Nanobody designs against a DUF538 family protein

The nanobody covers a patch near the N-terminus of a seed-plant DUF538 family protein, where the end of a helix runs through a short loop into a strand, with a second strand close by. All structures and all changes in binding described here come from computation, not measurement.

Target sequence: MSKLTEEIKSRAEIYHGDEVCQVKSKELLKEIALPNGLLPLKDIEECGYDRESGYVWLKQKKSYTHKFDKIGKLVSYANEVTALVEKGKIKKLSGVKTKELLLWISLNEIFVEDPSTGNITFKTPSGLYRSFPVSAFEIEDKSNVKEI

Starting nanobody: DVQLVESGGGLVQAGGSLRVSCAASGRTSSIYAMGWFRQAPGKEREFVAAILWSDGSTYYADSVKGRFTISRDSAKNTVYLQMNSLKPEDTAVYYCAAKGPEPPVFGYRPSFYDYWGQGTQVTVSS

Predicted complex (target, then binder):
């Protein structure tokens, strides 16, 4: 609640329950041209999206650490994840960290600058970044999903 | 169709309490969320509170948080709004609203809600 203003809440589409939130979060990622496996949260209780500001939030019951096997990286997702989204970019990201050596490092931006490269970039508040193949963050879907 | 009938409005002094009710009838198996909006003269209809039918999760406008409580009796297809510590600025017509199951989305704007009651007047004197 502390990161959510009354104006954003008054405009937002709000979804409740894991099933619908899993569908809607993947739809959002597709809408902004990012891979559908970027937000592999579990047991999502609520999510919301204010299309005017680009503000999104996802609330899960407890934090969850996911291993992206294709890049060998651990990423932790807090019980509340928030961000501002725009085409090709997630910014002001909160609640997401990656493990570098022995430390958990916060991520504040995720973006695809040039889709033709097939790369996605993760950036820390200090300006450090790493890029990986977009395909490392795609998941198979039962629907007739068109190419991302 | 779902029909909504509010009751329990009235005149109350500042600092007092009042409970309004909304009874749903008709195709009540298709309710996803129910809520309350209010409209004072010359102002836009504003969100007050909502409750999800499936698990009873509640949502409140900041202006009423801590003072108002929304609850439900699913056996009677009824929602209640318990209004405590009432202020003159709470004076308004209170409308019950309901959201059908499709799409399974809701929000604070009136446009999210499919069904509306006629309203009940709440007047808080100073």
């Amino acid at each position: 609640m502390s990161k959510l203003t009354e104006e954003i809440k008054s405009r937002a589409e709000i979804y409740h329950g894991d099933e619908v939130c899993q569908v809607k979060s993947k739809e959002l990622l597709k809408e902004i041209a990012l891979p559908n496996g970027l937000l592999p949260l579990k047991d999502i209780e609520e999510c919301g999206y204010d299309r005017e500001s680009g503000y999104v939030w996802l609330k899960q019951k407890k934090s969850y650490t996911h291993k992206f096997d294709k890049i060998g990286k651990l990423v932790s997702y807090a019980n509340e994840v928030t961000a501002l989204v725009e085409k090709g970019k997630i910014k002001k990201l909160s609640g997401v960290k990656t493990k570098e050596l022995l430390l958990w490092i916060s991520l504040n931006e995720i973006f695809v600058e040039d889709p033709s490269t097939g790369n996605i970039t993760f950036k820390t508040p200090s300006g450090l970044y790493r890029s990986f193949p977009v395909s490392a963050f795609e998941i198979e879907d039962k629907s007739n999903v068109k190419e991302i | 169709d779902v029909q909504l009938v509010e009751s329990g409005g009235g005149l109350v002094q500042a600092g007092g309490s009042l409970r309004v009710s909304c009874a749903a009838s008709g195709r009540t198996s298709s309710i996803y969320a129910m809520g309350w909006f209010r409209q004072a003269p010359g102002k836009e209809r504003e969100f007050v509170a909502a409750i999800l039918w499936s698990d009873g999760s509640t949502y409140y406008a900041d202006s009423v948080k801590g003072r108002f409580t929304i609850s439900r009796d699913s056996a009677k297809n009824t929602v209640y709004l318990q209004m405590n510590s009432l202020k003159p600025e709470d004076t308004a017509v209170y409308y019950c609203a309901a959201k059908g199951p499709e799409p399974p989305v809701f929000g604070y704007r009136p446009s999210f809600y499919d069904y509306w009651g006629q309203g009940t007047q709440v007047t808080v004197s100073s």

Numbering is sequential along each chain and follows no antibody scheme. At the start, the binder's CDR3 lies along target residues K9 to Y15, with a backbone-to-backbone hydrogen bond to I14, while CDR2 meets target H16 and E46. Edits are always in the binder, and each design is made from and compared with the incumbent, the best design so far.

Design 1. L52W+P104K+Y108E alters both loops. In CDR2, L52 rests on target H16. In CDR3, P104 grazes target I14, Y15 and V20, and Y108 lies against target K9, S10 and I14. The design is far inferior by the score, and the starting nanobody remains the incumbent. No reliable binding mode emerges, so the edits cannot be told apart here.

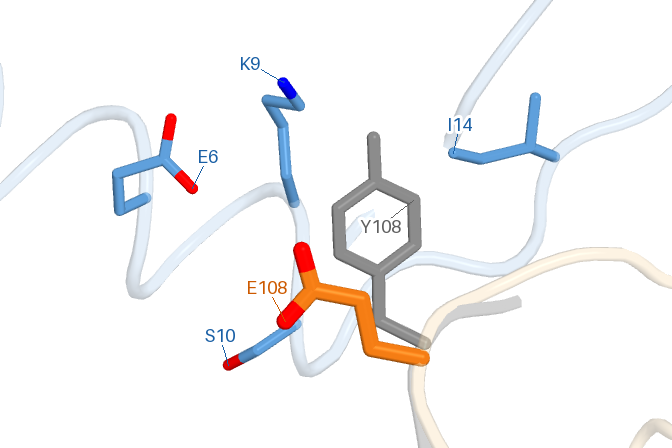
Y108E is shown near target E6, K9, S10 and I14, with the old side chain gray, the new one orange and target residues blue. These views use one predicted model apiece and draw its polar contacts as dashes; the text follows the consensus of the predictions, so the two can differ.

Design 2. D55E+Y59L+Y108F changes CDR2 residues D55 and Y59, which touch and hydrogen-bond to target H16 and E46 respectively, and removes the hydroxyl from the ring beside target K9, S10 and I14. The modelled interaction gets much weaker, and the complex cannot be placed with confidence. Leucine cannot donate a hydrogen bond and the longer glutamate may overshoot H16, but neither effect is isolated.

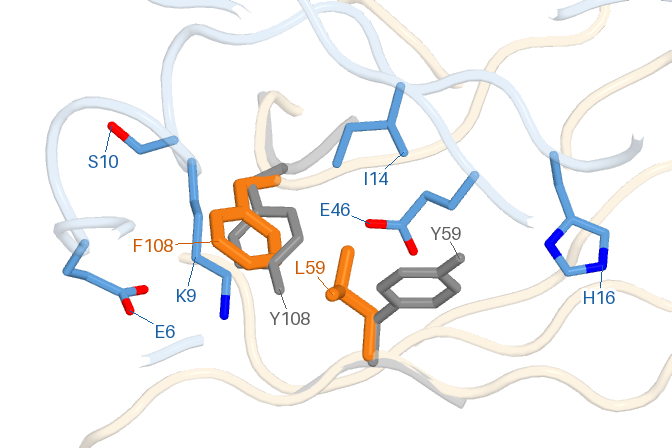
Y108F and Y59L are overlaid on the incumbent's pose near target K9, S10, I14 and E46.

Design 3. Y108E alone replaces the ring lying against target K9, S10 and I14 with an acid. It is predicted to diminish binding sharply, leaving no dependable model of the complex. The starting interface probably relies on this tyrosine, and the edit could by itself account for design 1.

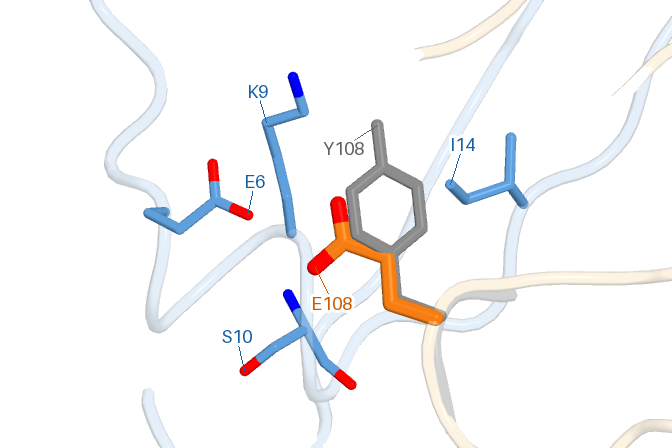
Y108E is overlaid on the incumbent's pose beside target E6, K9, S10 and I14.

Design 4. S57Y+F106I+Y108E combines that edit with changes to CDR2 residue S57, which only brushes target H16, and CDR3 residue F106, which contacts target I14 through side chain and backbone. The calculation favors it, and all three edits pass into the new incumbent. Y57 leans on target H16 and hydrogen-bonds to E46, while binder Y59 gives up its own bond to E46 and settles against I14. I106 keeps both kinds of contact, and E108 touches target K9 and S10 but not I14. A firmer CDR2 grip may offset the loss of Y108, although the credit cannot be divided among the edits.

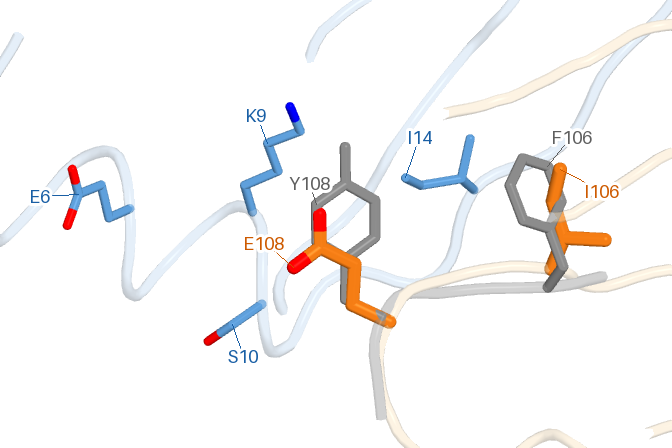
Y108E and F106I are shown with target E6, K9, S10 and I14.

Design 5. L52W enlarges the CDR2 leucine resting on target H16. This is predicted to boost binding, and W52 is carried forward. The indole spans target I14 and H16, binder Y57 gains contact with target E45 and E46, and Y59 with E46. Binder I106 loses side-chain contact with I14, and P104 draws away from target V20. The broad ring probably covers the strand more fully than leucine can.

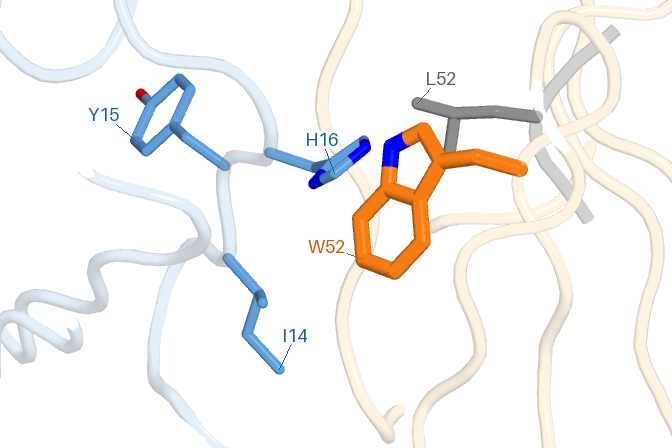
L52W is shown with target I14, Y15 and H16.

Design 6. P104N puts a small polar residue in place of the CDR3 proline, which now just skims target Y15. The design ranks about level, and the incumbent stays. N104 is only marginally in contact with target Y15 and V20, and binder V105 loses touch with I14. The proline's rigidity appears dispensable at this edge of the interface.

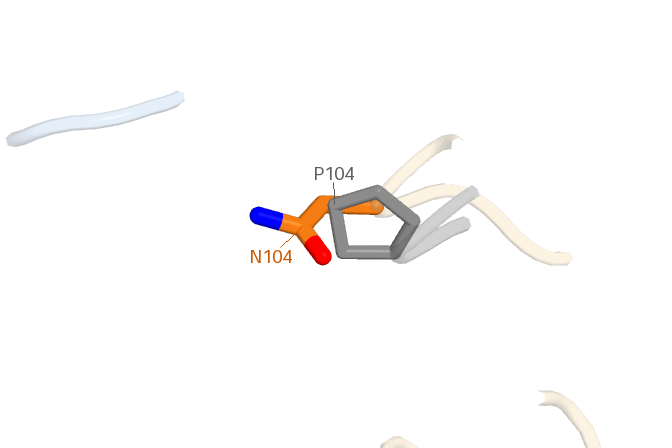
P104N is shown with no target residue close enough to draw.

Design 7. Y57W+I106Y+E108R changes the tyrosine that covers target H16, E45 and E46, the isoleucine whose backbone bonds to target I14, and the glutamate beside target K9. It is strongly disfavored by the calculation, which finds no trustworthy arrangement of the chains. Tryptophan lacks the hydroxyl that can bond to E46, and a tyrosine at 106 may crowd W52 over I14, but both explanations are conjecture.

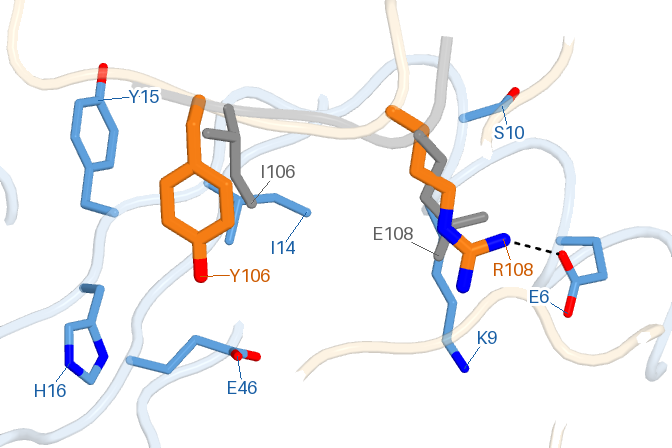
I106Y and E108R are shown with target K9, S10, I14 and H16.

Design 8. Y59N+V105I+G107L shortens the tyrosine on target I14 and E46 and enlarges two CDR3 residues: V105, lying along target E13, I14 and Y15, and G107, barely within reach of target A12 and I14. It ranks far worse, with the binder's placement uncertain. Losing the ring or crowding the loop against the strand could each be responsible.

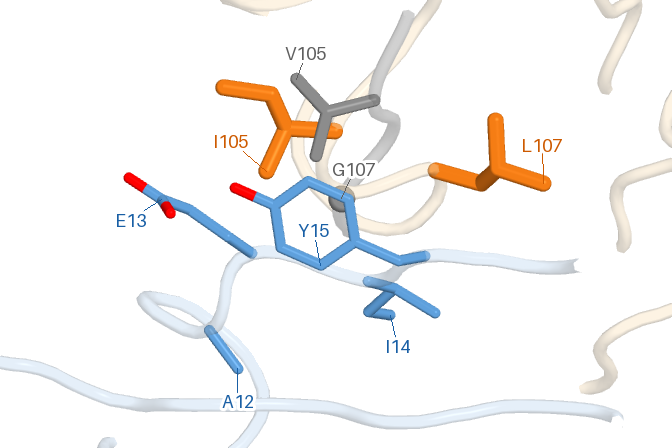
V105I and G107L are overlaid on the incumbent's pose along target A12, E13, I14 and Y15.

Design 9. Y59L+G107Q+R109Q again changes the tyrosine on target I14 and E46 and the glycine near A12, along with the CDR3 arginine against target S10 and R11. Predicted binding is greatly diminished, and no convincing complex results. Glutamine adds bulk at 107 and shortens the reach at 109, but their effects are confounded with the loss of Y59.

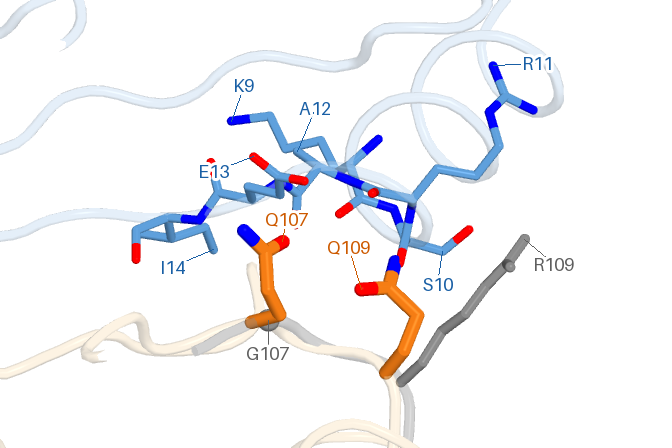
G107Q and R109Q are overlaid on the incumbent's pose along target K9 to I14.

Design 10. R109Y changes only the arginine lying against target S10 and R11. By the score it is far inferior, and the model no longer settles on a binding mode. A long, flexible hydrogen-bond donor probably suits the exposed backbone carbonyls at a helix end better than a rigid ring does, even next to a target arginine.

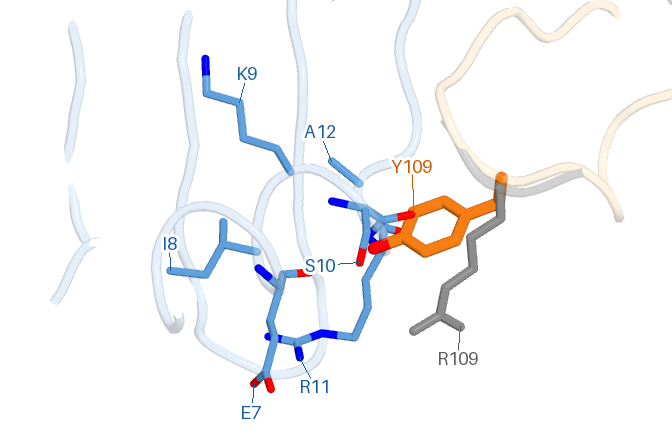
R109Y is overlaid on the incumbent's pose beside target K9, S10, R11 and A12.

Design 11. Y59L alone replaces the CDR2 ring spanning target I14 and E46. The modelled interaction becomes much weaker. L59 hardly reaches either residue, and binder V105 loses contact with I14, although binder F112 picks up target A12. The tyrosine's size and flat face probably matter, since design 4 advanced without its hydrogen bond. This edit may also explain much of designs 2 and 9.

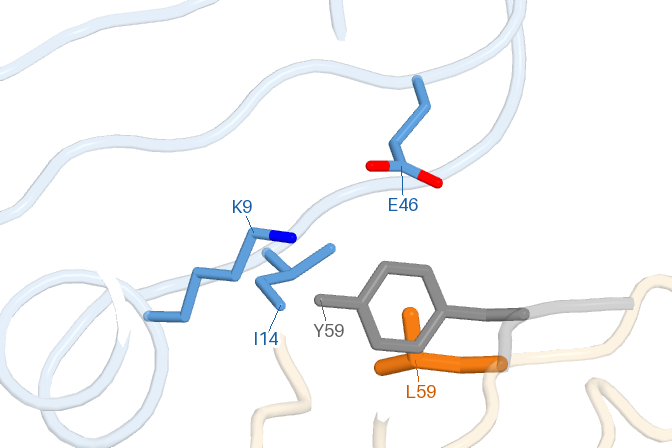
Y59L is shown with target K9, I14 and E46.

Design 12. P104I places a branched hydrophobic side chain at the position skimming target Y15. The calculation shows no real preference, so proline is retained. I104 does reach target V20, but binder R109 loses contact with target R11. Extra hydrophobic contact at this margin seems to bring no net benefit.

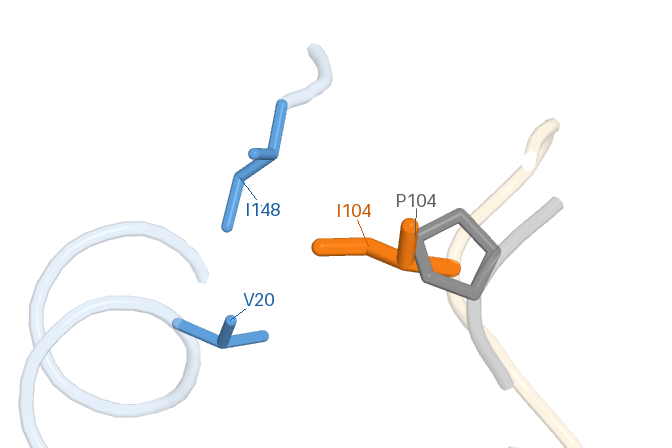
P104I is shown with target V20 and I148.

Design 13. D55Y+Y59H+V105Y puts rings in place of the aspartate bonded to target H16 and the valine along target E13 to Y15, and shrinks the ring on target I14 and E46. It ranks much worse, without a credible docked structure. A lost hydrogen bond, a shorter reach at 59 and crowding at 105 are all plausible causes.

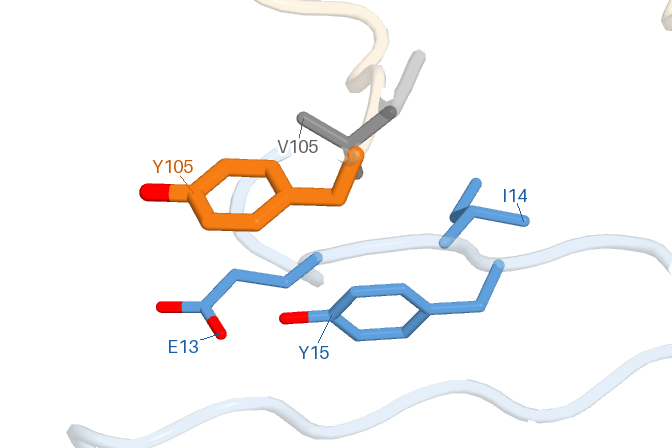
V105Y is overlaid on or modelled against target E13, I14 and Y15.

Design 14. E108R reverses the charge of the residue touching target K9. Predicted binding is essentially unchanged, and E108 stays. R108 still lies against K9 despite their like charges, which suggests that charge pairing contributes little here. It also points to Y57W, I106Y or both as the likelier trouble in design 7.

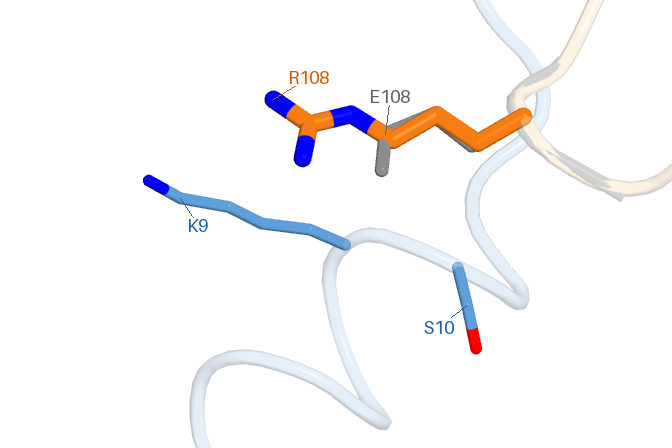
E108R is shown with target K9 and S10.

Design 15. P104K brings a long, positive side chain to the position just short of target Y15. The design is superior by the score and becomes the incumbent. K104 only grazes target Y15 and V20, and binder V105 loses contact with I14, just as with the neutral-ranking asparagine, so the contacts do not explain the gain. Longer-range attraction to the target's acidic residues, such as D18 and E19, is one untested possibility.

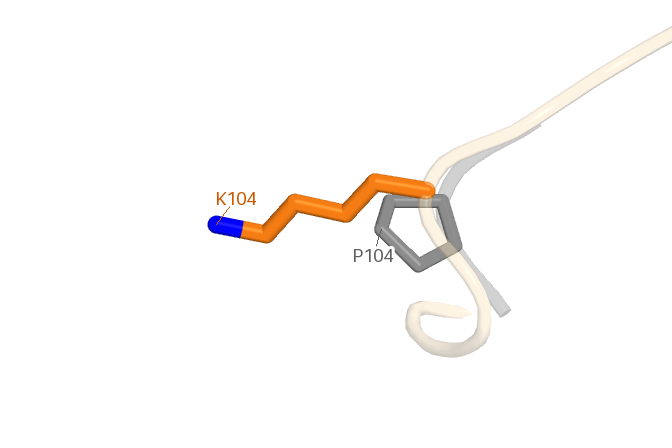
P104K is shown without target residues, as none is near enough to draw.

Design 16. Y32R+Y59V+I106S changes a CDR1 tyrosine that brushes target H16, the tyrosine on target I14 and E46, and the isoleucine backbone-bonded to I14. The calculation heavily disfavors it and cannot position the binder reliably. Given design 11, shrinking Y59 is the leading suspect, though the other edits are not cleared.

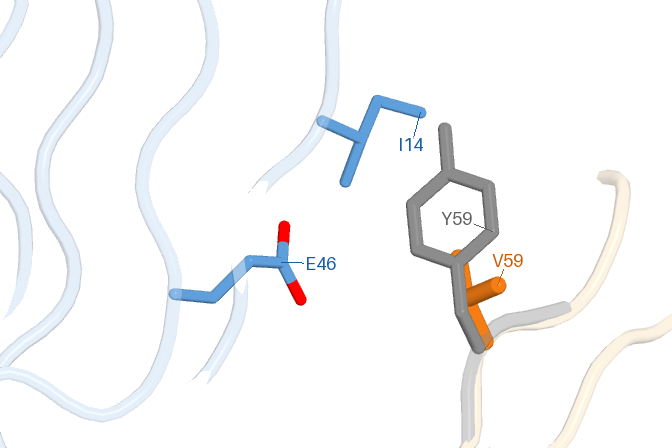
Y59V is overlaid on the incumbent's pose with target I14 and E46.

The best overall is design 15, which carries L52W+S57Y+P104K+F106I+Y108E. It ranks far better than the start, and its interface is predicted with confidence. It includes every edit of design 1, which shows how strongly an edit's effect can depend on its neighbors.

Final nanobody: DVQLVESGGGLVQAGGSLRVSCAASGRTSSIYAMGWFRQAPGKEREFVAAIWWSDGYTYYADSVKGRFTISRDSAKNTVYLQMNSLKPEDTAVYYCAAKGPEPKVIGERPSFYDYWGQGTQVTVSS

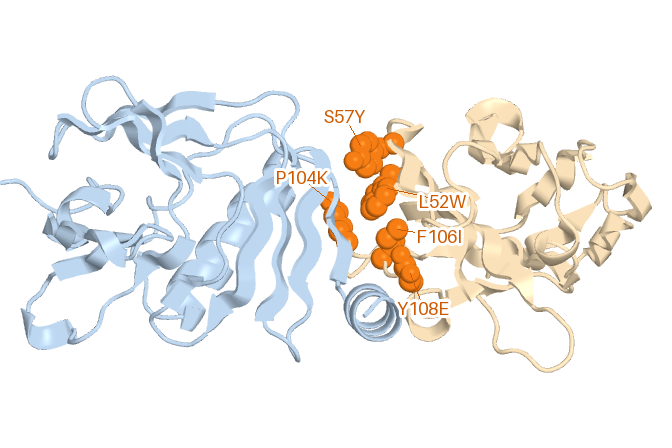
The final complex is shown with the target pale blue, the binder pale orange and the side chains that differ from the start as orange spheres.

The predictions favor an aromatic CDR2 spread over the target's strands: W52 on I14 and H16, Y57 on H16 and E45 with a hydrogen bond to E46, and Y59 on I14 and E46. Beside them, binder D55 hydrogen-bonds to H16.

In CDR3, they favor a loop held close to the target, with V105 on E13 and Y15, the backbone of I106 bonded to I14, and F112 on E13. Binder R109 lies against target S10 and R11 and bonds to the backbone of S10. Lysine is preferred at 104 for unclear reasons. Position 108 accepts either charge in the later interface, although swapping its tyrosine for glutamate is very costly in the starting one.

The clearest edits to avoid are leucine at 59 and tyrosine at 109, each strongly disfavored alone, and every other design that replaces Y59 also ranks far worse. Replacing D55, putting tryptophan at 57, enlarging V105 or G107, and putting tyrosine or serine at 106 appear only in disfavored combinations, so they call for caution but are not ruled out.